# Side-chain changes in a minibinder against a DUF985 domain-containing protein

Target, a DUF985 domain-containing protein: MTQDRSGTGNSAVALIEQLRLQPHPEGGWYRETWRAGTQPGTGGERAAGTAILFLLRAGESSHWHRVDAEELWIWQAGDPLELRLAESDYAEVTSLRLGADVAQGEAPQGVVPTGHWQATRPLTPDEGAHGWSLVSCVVVPGFDFAGFELAPPGWEPGQDTSGQGTSEKGTPGQE

Starting binder, 65 residues: MSEEERERLKRILRRMIDINLEIMKIIAEIMKREGQDSPNAEAYEDEYFKSWKIAEFFVEILEAL

Computed backbone of the complex, before any changes:
Amino acid sequence: MTQDRSGTGNSAVALIEQLRLQPHPEGGWYRETWRAGTQPGTGGERAAGTAILFLLRAGESSHWHRVDAEELWIWQAGDPLELRLAESDYAEVTSLRLGADVAQGEAPQGVVPTGHWQATRPLTPDEGAHGWSLVSCVVVPGFDFAGFELAPPGWEPGQDTSGQGTSEKGTPGQE
Amino acid sequence: MSEEERERLKRILRRMIDINLEIMKIIAEIMKREGQDSPNAEAYEDEYFKSWKIAEFFVEILEAL
């Protein structure tokens, strides 16, 4: 019973099938696994929290996006994951390496504050790579697509200061 | 293709990109108004991402020019 542990496609494809993941609009593969009810006294129509499983294969990425809630990234398995953040369109991008190797500066969890831009990608090691990264993402209050914004293709925070238009934020090459 | 023709094509591609980004904004506004329990929510999400993928296609062509 010997599996090819260097085989990126086999392990990732099997996980996607076994976990019943589907393509995520921001990139990667996901499934919502938990949705809380409303909390007492909130009067809310919005769930108190949601959680997904999220998988990125080597070479995939989660494109820059933001949500109207806090998001907790919890590394579960596979290769380490880079979580990049920016507070606003023009803020400096910071990053966090999500993973199990605390001694090497990896964090098992990372928090994205409400409204911050976020993007992720696997950090594939040269040797011993799994070829995928698996995380849980918890959103509080629960994810609502109306509060989700996917940045224009090719856009990144912290670039070009000349494009500070309020109504067309993040749109490259307007003319 | 001439430089003039190349620049005209770039302007057309930018306009196509902008149209699709505007469609996404309109869809987002509709979803905010109707809420997550709308019977149309899945269709709005699908159209939002279709427009983004169309914009991505035009960005790729533009970058190759």

The site is largely nonpolar. The target presents F148 and L150 on a strand, with P25, H63, F145, A146, P152 and P153 in loops. The binder meets it with two helices, the second carrying the aromatic residues Y48, F49 and W52.

All structures and changes in binding here come from computation, not experiment. Each step alters the current lead, the best design up to that point.

## Step 1: A28M/E56K

Binder A28, in helix 1, has no steady target contact, while E56, in helix 2, rests against target P153. The variant is predicted to bind better and becomes the current lead. M28 reaches target F145 and A146, and K56 still touches P153. Added nonpolar contact is a plausible cause, though the charge reversal may also contribute.

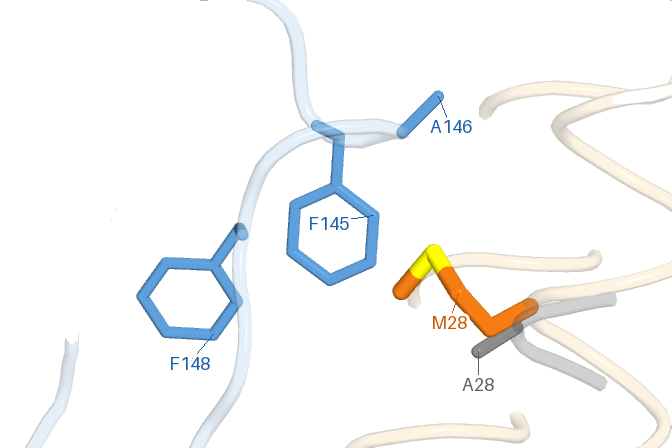
A28M, with the old side chain gray, the new one orange, and target F145, A146 and F148 blue. Throughout, dashed lines are the polar contacts of just the one model drawn; the discussion ignores those that don't recur across predictions.

## Step 2: E45D/A55S

In helix 2, binder E45 lies against target F145, and A55 against target P153. This pair is predicted to bind much worse, and the binder cannot be placed reliably. Aspartate shortens one side chain and serine makes the other polar, so either could disturb packing.

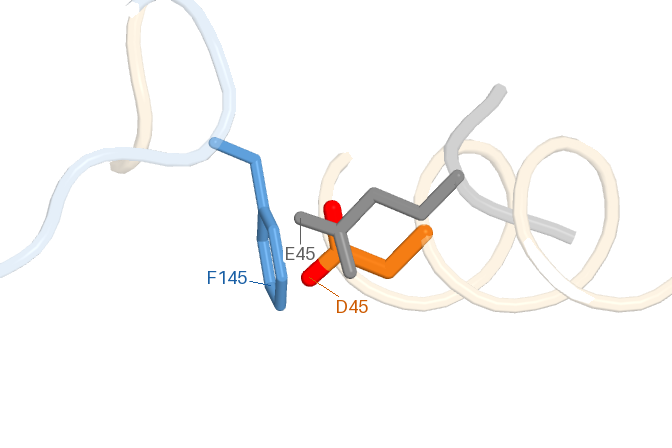
Binder E45D beside target F145.

## Step 3: M31Y

Binder M31, in helix 1, touches target F145. With tyrosine the design is predicted to bind better, and the change is kept. Y31 meets both F145 and A146, suggesting that a ring covers this loop more fully. Elsewhere, binder Q36 loses contact with target D144, and binder D37 no longer sits near the like charge of target E45, which may ease repulsion.

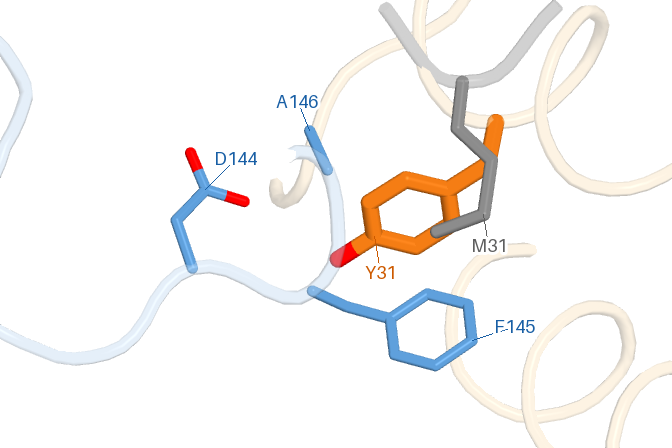
M31Y with target D144, F145 and A146.

## Step 4: M28A/F49Y

Binder M28 covers target F145 and A146, while F49 nestles among target H24, P25, E26, F145, F148 and L150. The result is predicted to bind much worse, with no dependable model of the complex. Lost methionine packing or the cost of burying a hydroxyl could be responsible.

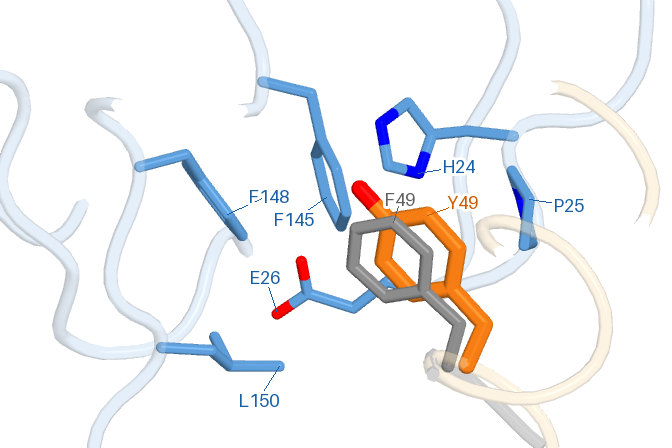
F49Y laid onto the earlier design's pose, with target H24, P25, E26, F145, F148 and L150.

## Step 5: S2T/E60D

Neither binder S2, in the N-terminal loop, nor E60, in helix 2, contacts the target steadily. The variant is predicted to bind better, so both changes carry forward. The new residues make no steady contact either, leaving the gain unexplained.

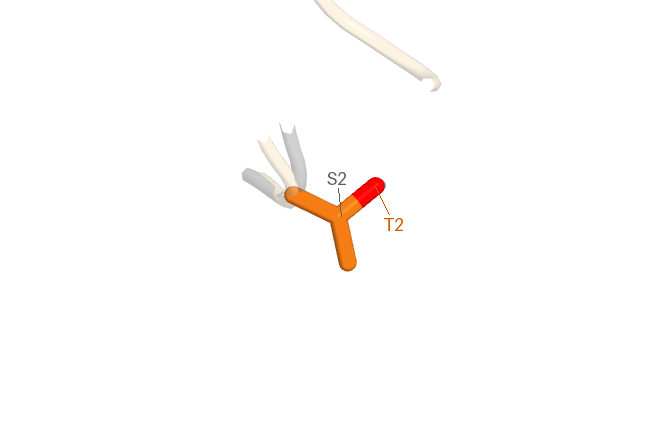
S2T, with no target residue close enough to draw.

## Step 6: Y48R/V59A

Binder Y48 lies against target F145, F148 and L150 and hydrogen-bonds to the L150 backbone. Farther along helix 2, V59 touches target P153. The altered binder is predicted to bind much worse, and its placement is uncertain. Arginine probably suits this nonpolar patch poorly, although trimming valine may add to the loss.

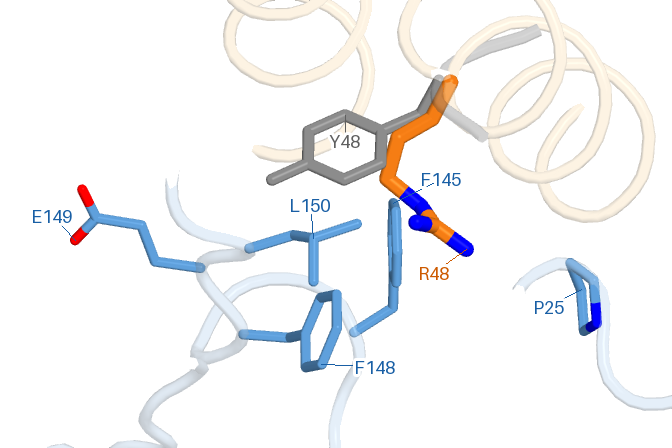
Y48R laid onto the earlier design's pose, with target P25, F145, F148, E149 and L150.

## Step 7: F49L

Binder F49 bridges target P25 and E26 on one side and F145, F148 and L150 on the other. The leucine variant is predicted to bind worse. L49 retains only P25, which suggests that a nonpolar side chain also needs the ring's size and shape to span this gap.

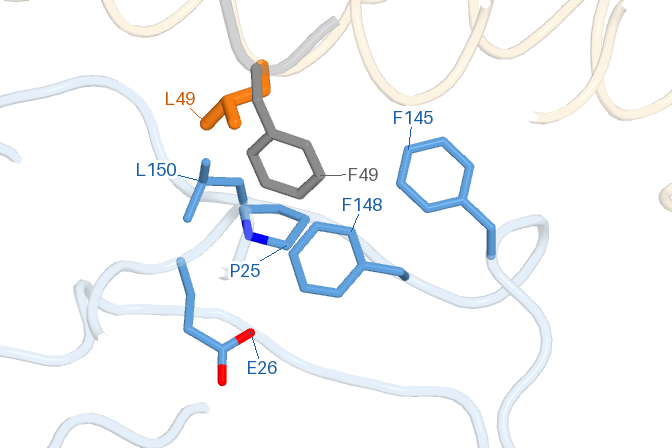
F49L with target P25, E26, F145, F148 and L150.

## Step 8: Y31T/K56Q

Binder Y31 contacts target F145 and A146, and K56 contacts target P153. With both replaced, the design is predicted to bind worse. T31 and Q56 keep the same partners, so the contacts offer no clear explanation. Threonine's smaller surface or the lost positive charge may matter.

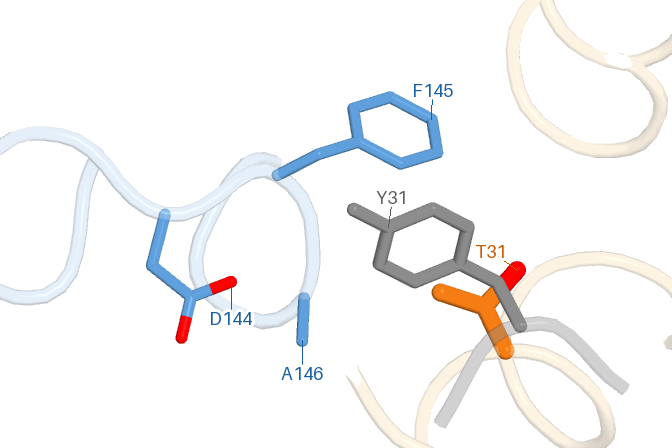
Y31T with target D144, F145 and A146.

## Step 9: W52L

Binder W52 sits against target H63, L150 and P153 and hydrogen-bonds to the backbone of target A151. With leucine, the design is predicted to bind much worse, and no trustworthy arrangement emerges. Leucine lacks both the broad indole ring and its NH donor, a likely reason for the loss.

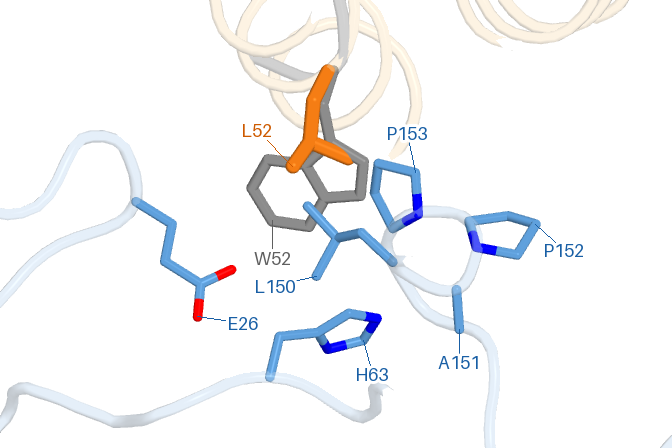
W52L laid onto the earlier design's pose, with target E26, H63, L150, A151, P152 and P153.

## Step 10: E45L/K53I

Binder E45 touches target F145, while K53, also in helix 2, hydrogen-bonds to the backbone of target P25. This combination is predicted to bind much worse. L45 still meets F145, but I53 only grazes P25 and its side chain cannot hydrogen-bond. Losing either polar group could be costly.

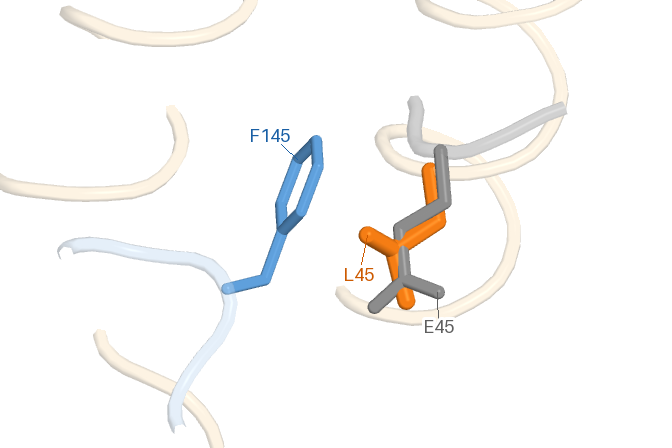
Binder E45L beside target F145.

## Step 11: L21A

Binder L21, in helix 1, leans on target P152. Shortened to alanine, it gives a design that is predicted to bind worse. A21 makes no lasting target contact, so leucine's reach to the proline ring appears useful.

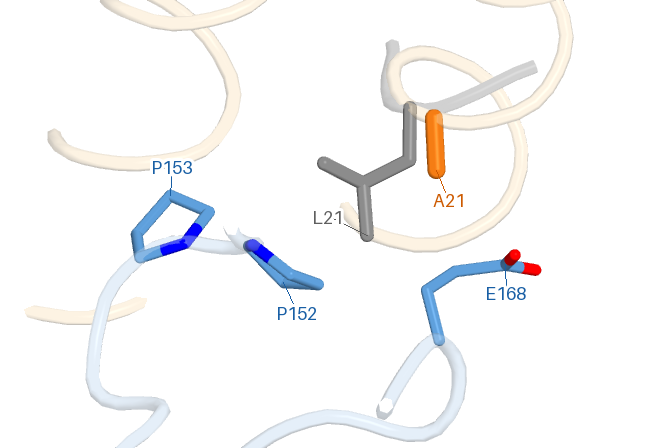
L21A with target P152, P153 and E168.

## Step 12: L21R/F49V

Binder L21 touches target P152, and F49 links the target's P25 loop to its patch around F148. The variant is predicted to bind much worse. R21 still reaches P152, whereas V49 keeps only P25. The broken bridge echoes step 7, and a charge beside P152 may deepen the loss.

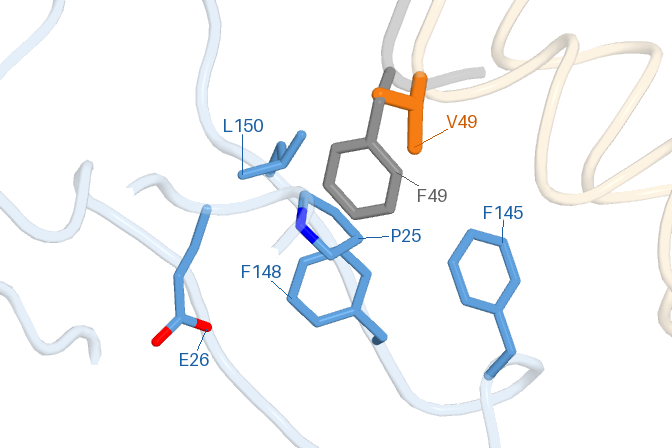
F49V with target P25, E26, F145, F148 and L150.

## Step 13: Y31M

Binder Y31, which covers target F145 and A146, returns to methionine. The reversion is predicted to bind worse. M31 holds F145 but loses A146, mirroring step 3 and supporting the idea that tyrosine's wider coverage helps.

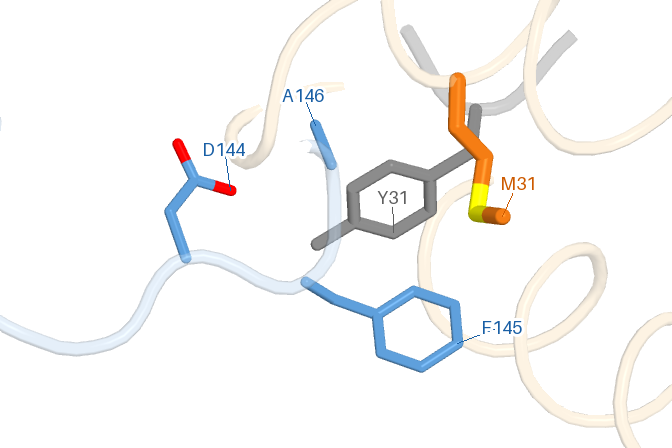
Y31M with target D144, F145 and A146.

## Step 14: E45D/K53F

Binder E45 rests on target F145, and K53 hydrogen-bonds to the target backbone at P25. The changed design is predicted to bind much worse. D45 keeps its neighbour, while F53 lies against P25 without the bond. Packing may be a poor substitute for that bond, but aspartate, also present in step 2, is suspect too.

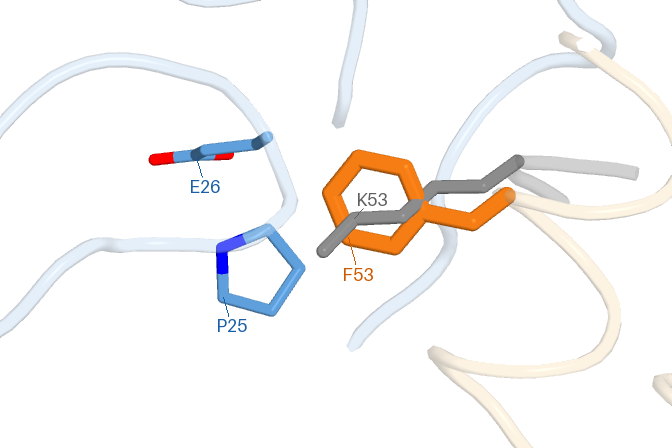
K53F with target P25 and E26.

## Step 15: Y31M/E45L

Binder Y31 and E45 both touch target F145, with Y31 also reaching A146. This pair is predicted to bind much worse. Both new residues contact F145, M31 misses A146, and binder Q36 regains target D144. Since Y31M alone costs less, E45L appears harmful here, perhaps because the position needs a polar tip facing water.

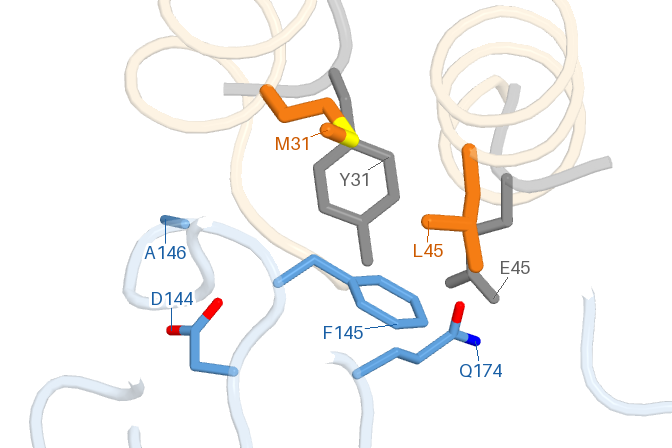
Y31M/E45L with target D144, F145, A146 and Q174.

## Step 16: W52M

Methionine replaces binder W52, which contacts target H63, L150 and P153 and bonds to the A151 backbone. The design is predicted to bind much worse. M52 touches L150, P152 and P153 but loses H63 and the hydrogen bond. Taken with step 9, this suggests that nonpolar contact alone cannot replace the indole.

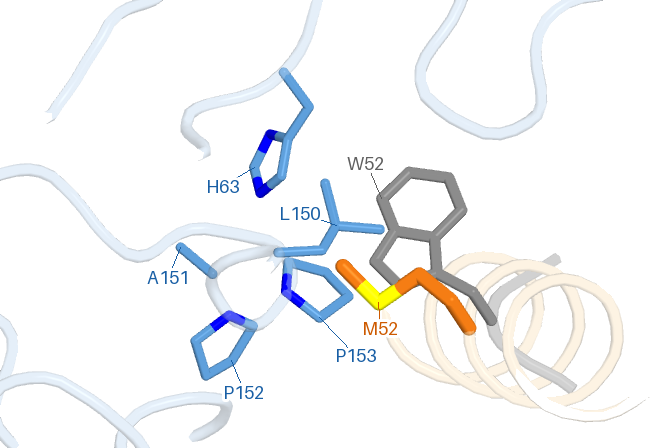
W52M with target H63, L150, A151, P152 and P153.

## Step 17: I27A/E45Q

Binder I27, in helix 1, has no steady target partner, while binder E45 touches target F145. The variant is predicted to bind about as well, and the current lead stays. A27 remains outside the interface, and Q45 keeps F145. Unless the two changes offset each other, length and polarity seem to matter more than charge at position 45.

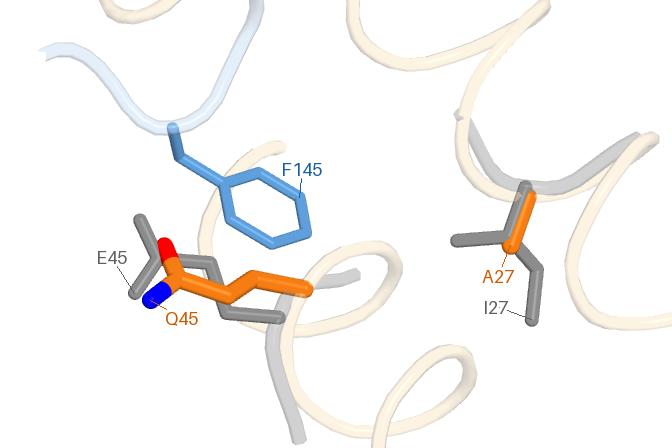
I27A/E45Q with target F145.

## The final design: S2T/A28M/M31Y/E56K/E60D

The best design is the lead from step 5, which is predicted to bind much better than the start and has a confidently modelled interface.

Final binder: MTEEERERLKRILRRMIDINLEIMKIIMEIYKREGQDSPNAEAYEDEYFKSWKIAKFFVDILEAL

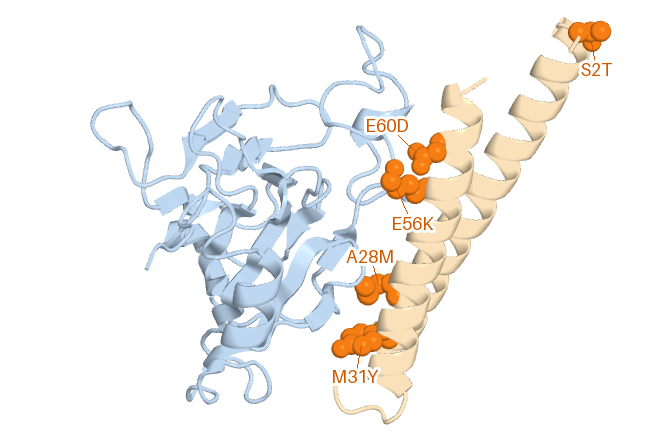
The final complex, with the target pale blue, the binder pale orange and side chains that differ from the start as orange spheres.

## What this target wants from a binder

The predictions favor an aromatic core on binder helix 2. F49 bridges the target's P25 loop and nonpolar strand, while W52 combines broad packing with a backbone hydrogen bond. Y48 appears to act similarly, though it is changed only in a pair. On helix 1, they favor tyrosine at 31 over target F145 and A146, leucine at 21 against target P152 and, less certainly, methionine at 28.

Around that core, paired changes point to glutamate or glutamine at binder position 45 and a hydrogen-bond donor such as lysine at 53. Binder A55, K56 and V59 flank target P153, but their separate contributions are unresolved.

The predictions most clearly disfavor replacing the rings at 31, 49 and 52 with smaller, nonaromatic side chains, or shortening L21. More tentatively, they argue against arginine at 48, tyrosine at 49, aspartate or leucine at 45, and nonpolar residues at 53.